# Shaping an antibody against a Bacteroidota monooxygenase

A tryptophan stands out on a helix lined with lysines and glutamates. It belongs to the target, an antibiotic biosynthesis monooxygenase from Bacteroidota, and the binder facing it is an antibody Fv of 225 residues. Every structure and binding outcome here comes from computation, and none has been measured.

Target sequence: MIVRIVTMEFKRENIEAFKKVFEEKKERIRSFSGCQYLELLQGTDARNNIFTTYSHWQSEEDLNNYRYSDLFKETWTETKALFSKKAVATSFTKLHTLG

Starting design: VH: EVKLQESGPSLVKPSQTLSLTCSVTGDSIDNPYDSWIRQFPGNRLEYMGFVDEEIPPFYNPSLKSRISITRDTSKNQYYLDLNSVTTEDTAVYYCANDDLDYWGQGTTVTVSS VL: DIELTQSPATLSVTPGNSVSISCRASQSVIGSSPFYFLFWYQQKSHESPRLLIKYASQRASGIPSRFSGSGSGTDFTLSINSVETEDLAVYFCQQLKKLFYTFGGGTKLEIK

Co-folded model of the target and the binder:
Amino acid sequence: MIVRIVTMEFKRENIEAFKKVFEEKKERIRSFSGCQYLELLQGTDARNNIFTTYSHWQSEEDLNNYRYSDLFKETWTETKALFSKKAVATSFTKLHTLG
Amino acid sequence: EVKLQESGPSLVKPSQTLSLTCSVTGDSIDNPYDSWIRQFPGNRLEYMGFVDEEIPPFYNPSLKSRISITRDTSKNQYYLDLNSVTTEDTAVYYCANDDLDYWGQGTTVTVSS
Amino acid sequence: DIELTQSPATLSVTPGNSVSISCRASQSVIGSSPFYFLFWYQQKSHESPRLLIKYASQRASGIPSRFSGSGSGTDFTLSINSVETEDLAVYFCQQLKKLFYTFGGGTKLEIK
Repeated sequence: MIVRIVTMEFKRENIEAFKKVFEEKKERIRSFSGCQYLELLQGTDARNNIFTTYSHWQSEEDLNNYRYSDLFKETWTETKALFSKKAVATSFTKLHTLG
Repeated sequence: EVKLQESGPSLVKPSQTLSLTCSVTGDSIDNPYDSWIRQFPGNRLEYMGFVDEEIPPFYNPSLKSRISITRDTSKNQYYLDLNSVTTEDTAVYYCANDDLDYWGQGTTVTVSS
Repeated sequence: DIELTQSPATLSVTPGNSVSISCRASQSVIGSSPFYFLFWYQQKSHESPRLLIKYASQRASGIPSRFSGSGSGTDFTLSINSVETEDLAVYFCQQLKKLFYTFGGGTKLEIK
């Protein structure tokens, strides 16, 4: 299982626009083959223009199939136009889970 | 103010590789500057692709096997390589940011024997 | 691919009059609501393109108010109210809805 974390910073006037992009794309992304979990996080207080997607993918191959898909290209095109800064994306393997 | 400047050869022979550089100056840049566009004789514009450090590159399918776009963030430079050129690749080449709201001045490349 | 068809190809206008330039997309350029991923550029002779209109209707920074954009779905219009001699240029529409991004064929605005 691969954990994918993408952190994005938006121009403040674009926050609502980004939320609409995610709202309209979230079900298609969650349903993509190999996607096991998807959530959107918003920064608190003064960081409320910072958003993070946290997702689980069955394998790195499944994540790469998504990243090269038309769905990703569509979502990325719409989302990146709203950024104030370059997005940061990192993949992880899970070592420990504590309850 | 952000400034983009293309540089490279103005004349390239058929079958060679066209290599261009985009230099970015004048801003503490958090904005990505990694798109290439070309304009053919007769004004037709063609988006060639972009590259990002963390996200896979997107190349125009008509160019996919011939094109490479790379970056050197330490130099604030972006590079276009187009392999196996023909006279049909004669165009003005522009670099631009992701939103396409900042464009370089363009550099004319002629592919001729 | 989304093909963009501009009309007319050439337009002649007397300064002070208004003009409209049409861009028709072969598929909808509506992204996630309410975005229209349609953009307009001005290119003067020997210059690079300059962004005029974002998202069909939003003027880019520093663009005079005589420029405006409208439309929805597949049909879009760039309007220039009270054309000035400095508006002599080629105008392009462009879509960012679907990869790969495409441009219209351009409309040449000539001043009488």

Numbering is sequential along each chain. Binder residues are marked heavy or light, and all others belong to the target.

In the starting model, heavy CDR-H2 lies against target Tyr68, Phe72 and Lys73. Heavy Asp52 forms a salt bridge with target Lys86, as does heavy Asp98 with target Lys80. Light CDR-L1 covers a helical surface that includes target Ala17, Val21, Glu78 and Leu82.

## Step 1

Q: Heavy Glu54 grazes target Arg4, Arg67 and Ala89, heavy Pro56 rests on target Tyr68, and light Gly31 brushes target Glu78. What's the binding verdict on heavy p.Glu54Arg / heavy p.Pro56Ser / light p.Gly31Asn?

A: Unfavorable: weaker predicted binding, so the starting design stays. The variant has no reliable pose. An arginine near target arginines may be repelled, and losing proline may loosen CDR-H2, but neither effect is isolated.

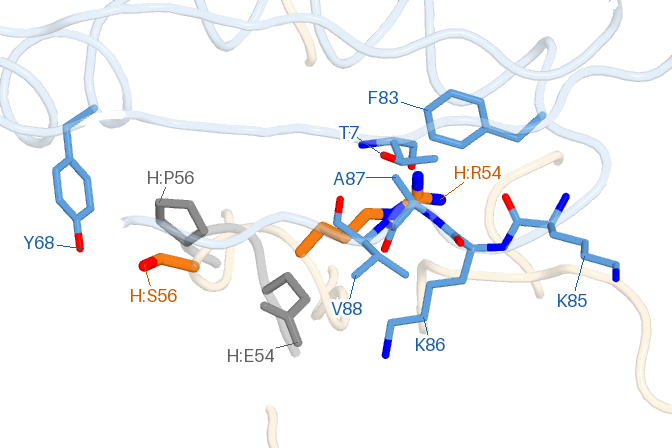
Heavy p.Glu54Arg / heavy p.Pro56Ser overlaid on the earlier pose near target Tyr68 and Lys86, with old side chains gray, new ones orange and target residues blue. Dashes in these pictures mark polar contacts in a single prediction; the text counts only contacts that most of the models share.

## Step 2

Q: Heavy Glu53, in CDR-H2, only just reaches target Lys86. What does heavy p.Glu53Asp do to target engagement?

A: Probably nothing, and the mutation is not kept. The pose is too uncertain to read contacts from, but the result fits a swap that shortens a side chain and preserves its charge.

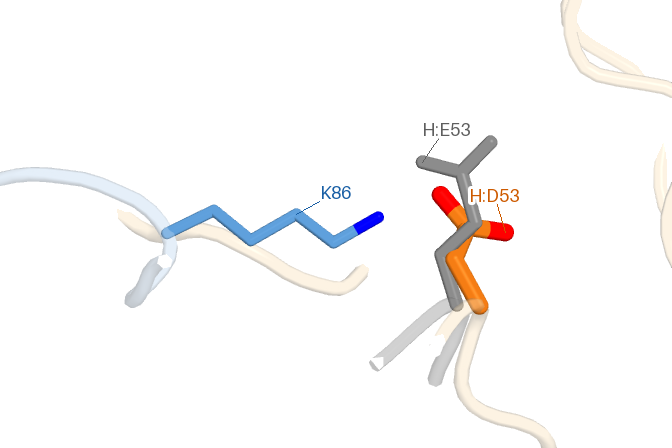
Heavy p.Glu53Asp overlaid on the earlier pose beside target Lys86.

## Step 3

Q: Heavy Asp99 skims target Lys80. Light Ser32 sits against target Val21 and Glu24 and hydrogen-bonds to Glu78, while light Phe35 covers target Ala17 and Leu82. Is heavy p.Asp99Ile / light p.Ser32Lys / light p.Phe35Glu tolerated without loss of predicted affinity?

A: No, predicted affinity falls, and the starting design stays. No dependable pose emerges. One plausible cost is placing a charged glutamate on the nonpolar patch that the ring covers.

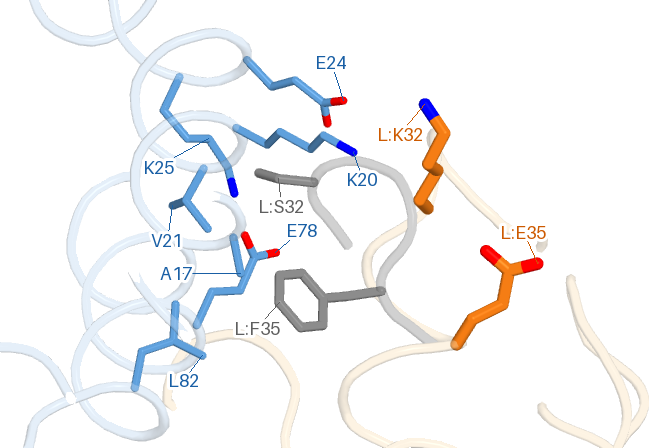
Light p.Ser32Lys / light p.Phe35Glu overlaid on the earlier pose near target Ala17, Val21, Glu24, Glu78 and Leu82.

## Step 4

Q: Heavy Glu53 grazes target Lys86, light Ile30 makes no lasting contact, and light Phe35 lies on target Ala17 and Leu82. Any binding penalty from heavy p.Glu53Asp / light p.Ile30Leu / light p.Phe35Tyr?

A: None; the prediction is a bonus, and this becomes the best design so far. Light Tyr35 keeps the ring's packing and adds a hydrogen bond to target Asn14. Heavy Asp53 forms a salt bridge with target Lys86, heavy Tyr33 settles against target Trp76, and light Leu30 remains out of steady contact. Since the aspartate alone makes no difference in step 2, the new hydroxyl is an attractive explanation, though it is not tested separately.

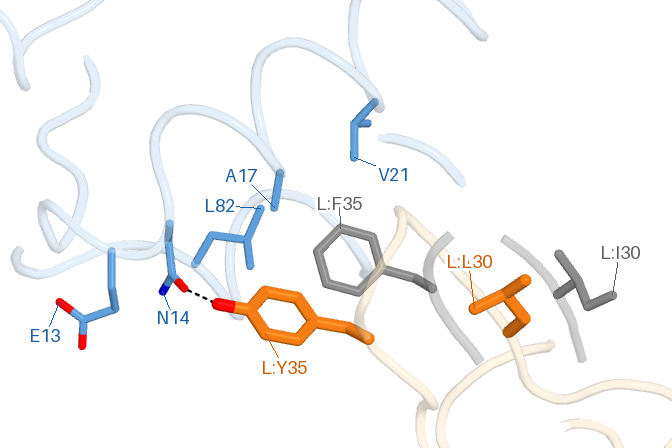
Light p.Phe35Tyr / light p.Ile30Leu with target Asn14, Ala17 and Leu82.

## Step 5

Q: Heavy Tyr33, in CDR-H1, hydrogen-bonds to target Trp76 and leans on both Trp76 and Lys80. If heavy p.Tyr33Asp goes into the binder, is the complex more or less stable?

A: About equally stable in the prediction, so the tyrosine stays. Heavy Asp33 forms a salt bridge with target Lys86, which heavy Asn31 now also touches, and light Tyr55 meets target Ala81. However, heavy Asp98 loses its packing against target Lys80, as does light Tyr101 against target Thr77. Gains and losses seem to cancel.

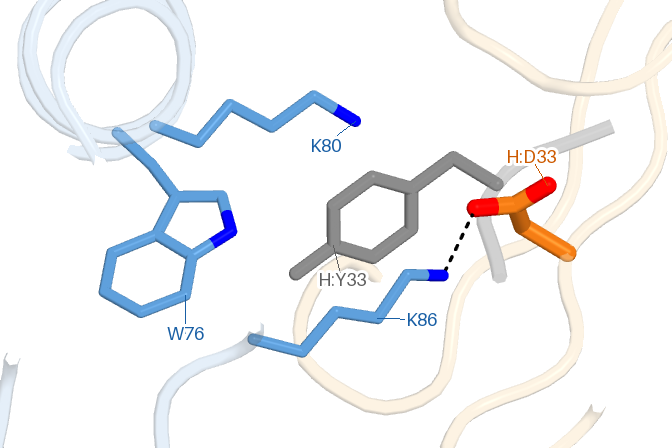
Heavy p.Tyr33Asp with target Trp76, Lys80 and Lys86.

## Step 6

Q: Heavy Pro32 rests on target Lys86, heavy Asp99 brushes target Lys80, and light Leu99 lies against target Lys73. Is binding diminished in the heavy p.Pro32Met / heavy p.Asp99Gln / light p.Leu99Ile variant?

A: No; predicted binding is greatly enhanced, and all three mutations carry forward. Heavy Gln99, in CDR-H3, packs against target Ala81 and hydrogen-bonds to the backbone of Lys80, Ala81 and Phe83. An amide can donate hydrogen bonds to backbone carbonyls where a carboxylate cannot, which may contribute to the joint gain.

Heavy Met32 only grazes target Lys86, and light Ile99 target Thr77. Elsewhere, target Lys86 gains a backbone hydrogen bond with heavy Asn31 and a salt bridge with heavy Asp52, while light Ser33 hydrogen-bonds to target Glu78.

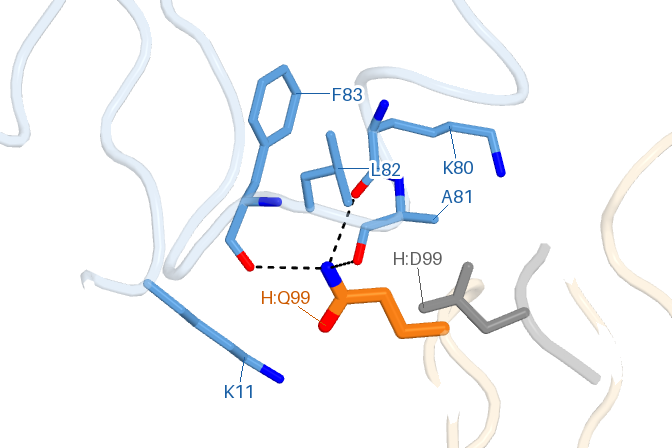
Heavy p.Asp99Gln with target Lys80, Ala81, Leu82 and Phe83.

## Step 7

Q: Heavy Tyr33 now lies against target Lys80, Phe83 and Lys86 and hydrogen-bonds to the Ala87 backbone. Light Pro34 contacts target Ala17 and Lys20, and light Phe37 contacts target Glu78 and Ala81. What's the binding verdict on heavy p.Tyr33Asp / light p.Pro34Gly / light p.Phe37Ser?

A: Favorable: stronger predicted binding, making this the best design so far. Heavy Asp33 forms salt bridges with target Lys80 and Lys86. Heavy Asp52 switches from target Lys86 to Lys80 and hydrogen-bonds to Trp76, while heavy Asp53 pairs with target Lys86. Neither new light residue keeps a steady contact, and the hydrogen bonds from heavy Asn31 to target Lys86 and heavy Gln99 to target Phe83 disappear.

The same aspartate is neutral in step 5, so the gain may come from its new surroundings, the reshaped CDR-L1, or both.

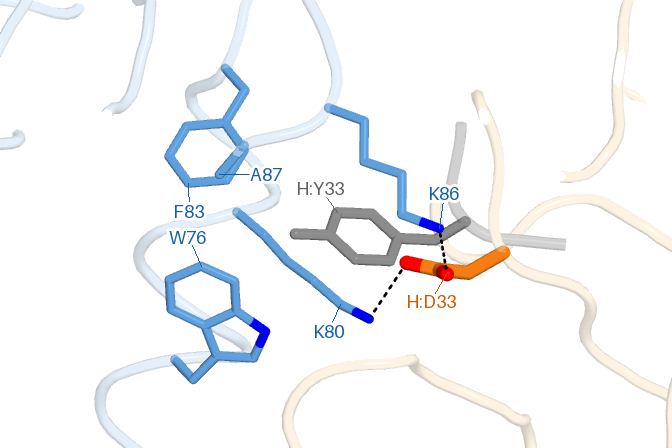
Heavy p.Tyr33Asp with target Trp76, Lys80, Phe83, Lys86 and Ala87.

## Step 8

Q: Heavy Asp33 pairs with target Lys80 and Lys86. Light Ser32 touches target Val21 and hydrogen-bonds to Glu24, light Ser33 touches target Ala17, and both serines hydrogen-bond to target Glu78. What does heavy p.Asp33Thr / light p.Ser32Gly / light p.Ser33Asp do to engagement?

A: Engagement is probably far weaker, and the variant is dropped. Without a trustworthy pose, the reasons are conjecture: threonine removes a charge facing the lysines, glycine removes a hydroxyl, and aspartate may repel target Glu78.

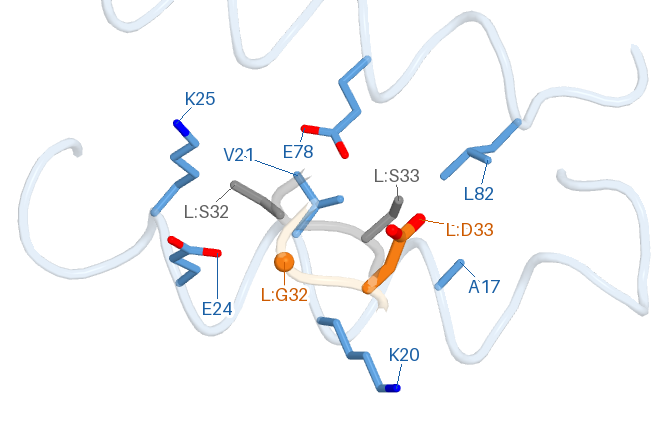
Light p.Ser32Gly / light p.Ser33Asp overlaid on the earlier pose near target Ala17, Val21, Glu24 and Glu78.

## Step 9

Q: Heavy Asn31 skims target Lys86, while light Ser32 and light Ser33 share the hydrogen bonding to target Glu24 and Glu78. Is heavy p.Asn31Phe / light p.Ser32Tyr / light p.Ser33Asn tolerated without loss of predicted affinity?

A: No, computed affinity drops sharply, and nothing is kept. Heavy Phe31 lies along target Ser84, Lys85 and Lys86, and light Tyr32 spreads over target Val21, Glu24, Lys25 and Glu78. Light Asn33 still touches target Ala17. Backbone hydrogen bonds to target Glu78 survive, but the serines' side-chain bonds vanish. Extra packing apparently fails to replace them.

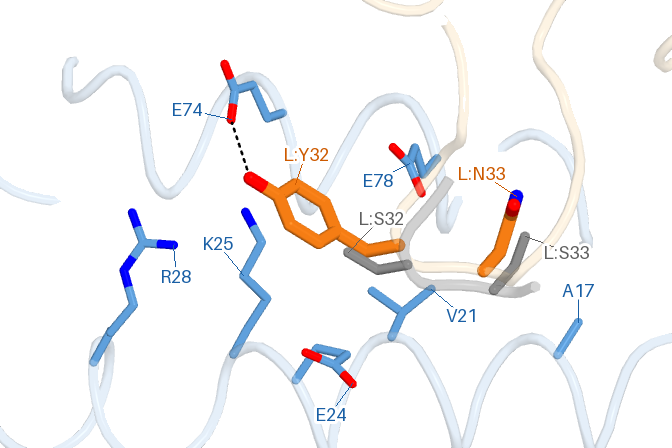
Light p.Ser32Tyr / light p.Ser33Asn with target Ala17, Val21, Glu24, Lys25 and Glu78.

## Step 10

Q: Heavy Asp98, in CDR-H3, lies against target Lys80 in a salt bridge. Any binding penalty from heavy p.Asp98Arg?

A: None predicted, and no bonus either, so the aspartate stays. Heavy Arg98 packs against target Thr77 and hydrogen-bonds to it. This may offset both the positive charge placed near target Lys80 and the lost bridge between heavy Asp33 and target Lys86.

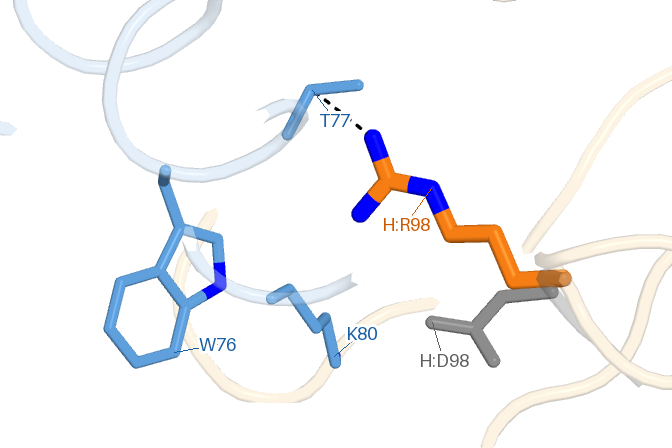
Heavy p.Asp98Arg with target Trp76, Thr77 and Lys80.

## Step 11

Q: Heavy Ile29 and heavy Met32 graze target Lys86, and light Tyr55 brushes target Ala81 and Leu82. With heavy p.Ile29Glu / heavy p.Met32Glu / light p.Tyr55Leu, is the complex more or less stable?

A: Less stable, as modelled, and the variant is set aside. Heavy Glu32 touches target Lys86 without a salt bridge, and the other new residues make no steady contact. Despite added contacts at target Thr77 and Glu78, heavy Asp33 loses its bridge to target Lys86, and heavy Asp52 its bond to target Trp76. Extra acids may disturb an already acidic cluster.

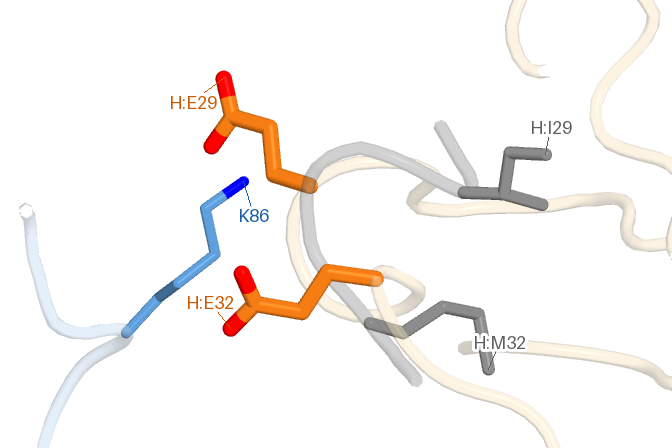
Heavy p.Ile29Glu / heavy p.Met32Glu near target Lys86, with the old binder overlaid on the new pose.

## Step 12

Q: Heavy Ile29 skims target Lys86, and light Ser32 hydrogen-bonds to target Glu24 and Glu78. Light Tyr35 covers target Ala17 and Leu82 and hydrogen-bonds to Asn14 and the Glu13 backbone. Is binding diminished by heavy p.Ile29Val / light p.Ser32Met / light p.Tyr35Phe?

A: Yes, predicted binding is diminished, and the best design so far stands. Light Met32 adds packing against target Lys25 and Glu78 but loses the hydrogen bond to Glu24. Light Phe35 retains only the ring's packing, and heavy Val29 still skims target Lys86. The missing hydroxyls are the likely cost, in line with steps 4 and 9.

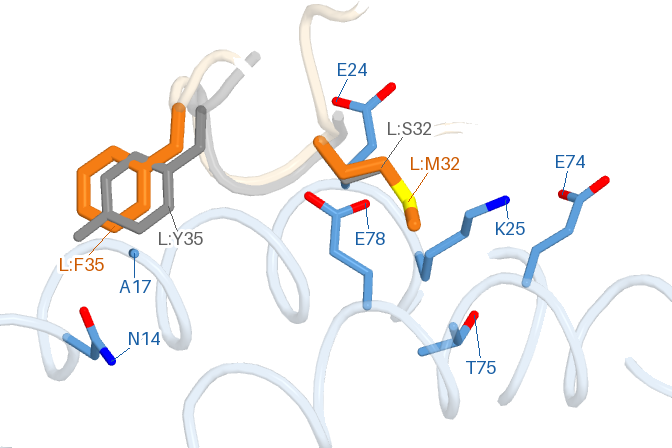
Light p.Ser32Met / light p.Tyr35Phe with target Asn14, Ala17, Glu24 and Glu78.

## Step 13

Q: Heavy Asp53 pairs with target Lys86. In CDR-L3, light Ile99 now rests on target Lys73, and light Tyr101 grazes target Thr77. What's the binding verdict on heavy p.Asp53Glu / light p.Ile99His / light p.Tyr101Thr?

A: Indifferent: no real change is predicted, and none is kept. Heavy Glu53 preserves the salt bridge, suggesting that either acid serves. Light Thr101 loses contact, but light His99 covers target Lys73 and Thr77, and light Leu96 also reaches target Thr77, perhaps compensating.

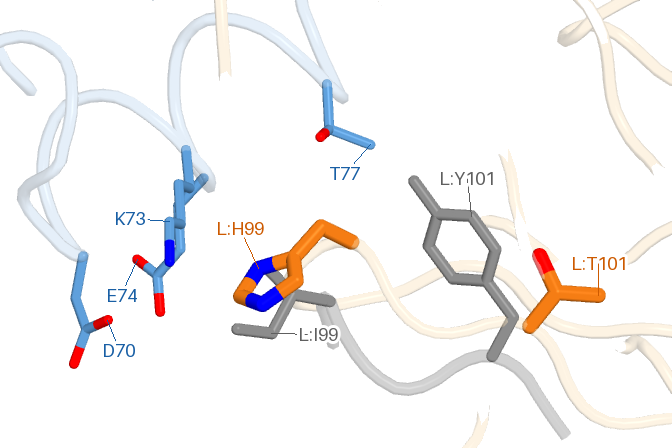
Light p.Ile99His / light p.Tyr101Thr with target Lys73 and Thr77.

## Step 14

Q: Heavy Phe58, in CDR-H2, touches target Lys73 in the starting design but has no stable contact now. What does heavy p.Phe58Ile do to engagement?

A: Engagement is probably stronger, and the mutation is kept. Heavy Ile58 settles against target Lys73. This mutation comes alone and so earns the credit, perhaps because a compact, branched side chain fits the lysine's hydrocarbon stem better than a ring does.

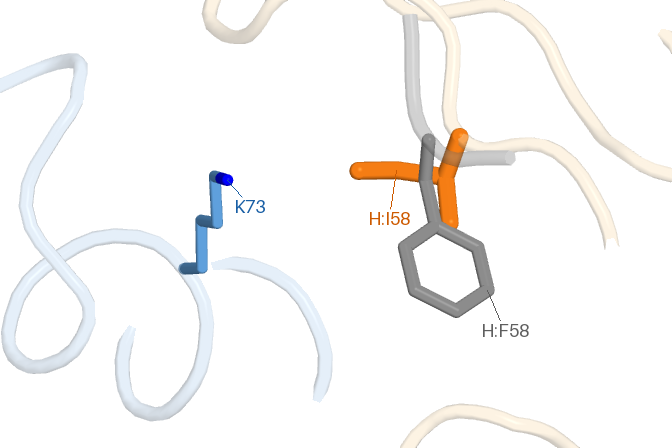
Heavy p.Phe58Ile with target Lys73.

## Step 15

Q: Heavy Ile29 and heavy Asp30 brush target Lys86, and light Tyr55 skims target Ala81 and Leu82. Is heavy p.Ile29Asp / heavy p.Asp30Ser / light p.Tyr55Leu tolerated without loss of predicted affinity?

A: No, affinity is expected to fall, and the variant is dropped. Both new heavy residues lose touch with the target, and light Leu55 grazes only target Leu82. Packing also disappears between heavy Asp53 and target Lys86, and between heavy Gln99 and target Ala81. Step 11 likewise combines an acid at heavy position 29 with light Leu55, so either could be responsible.

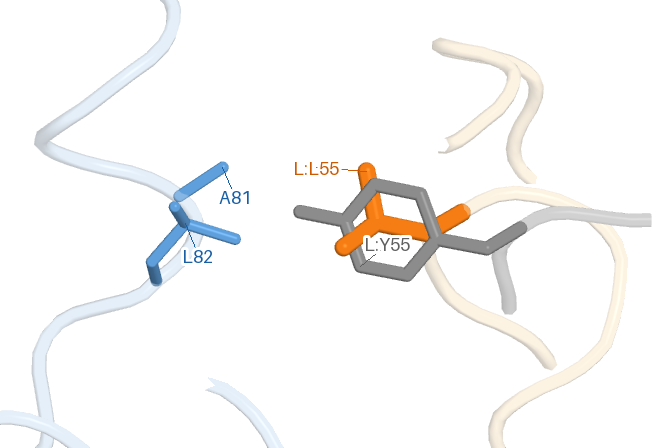
Light p.Tyr55Leu with target Ala81 and Leu82.

## The resulting design

The best design overall comes from step 14 and carries the mutations of steps 4, 6, 7 and 14. Its interface is modelled with confidence, and its predicted binding is far better than that of the starting design.

Final design: VH: EVKLQESGPSLVKPSQTLSLTCSVTGDSIDNMDDSWIRQFPGNRLEYMGFVDDEIPPIYNPSLKSRISITRDTSKNQYYLDLNSVTTEDTAVYYCANDQLDYWGQGTTVTVSS VL: DIELTQSPATLSVTPGNSVSISCRASQSVLGSSGYYSLFWYQQKSHESPRLLIKYASQRASGIPSRFSGSGSGTDFTLSINSVETEDLAVYFCQQLKKIFYTFGGGTKLEIK

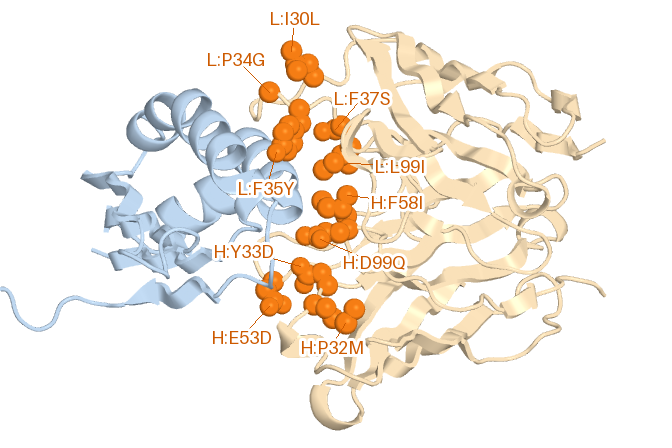
The whole final complex, with the target pale blue, the binder pale orange and side chains that differ from the start as orange spheres.

## What this target wants

The predictions favor acids facing target Lys80 and Lys86, supplied by heavy Asp33, heavy Asp52 and either acid at heavy position 53. Heavy Asp98 joins them but appears replaceable. Heavy Glu54 pairs with target Arg4 and Arg67, while neutral heavy Gln99 sits against target Ala81.

Nonpolar side chains suit the neighboring helical surface: heavy Ile55 on target Phe72 and Trp76, heavy Pro56 on target Tyr68, heavy Phe50 on target Thr77, and heavy Ile58 on target Lys73.

In CDR-L1, the predictions favor hydroxyls. Light Ser32 and light Ser33 supply hydrogen bonds to target Glu24 and Glu78, and light Tyr35 covers target Ala17 and Leu82 while reaching Glu13 and Asn14.

The predictions disfavor variants that replace those serines with bulky or charged residues, strip light position 35 of its ring or hydroxyl, or combine an acid at heavy position 29 with light Leu55. These warnings all come from grouped mutations, so the cost of each single change remains uncertain.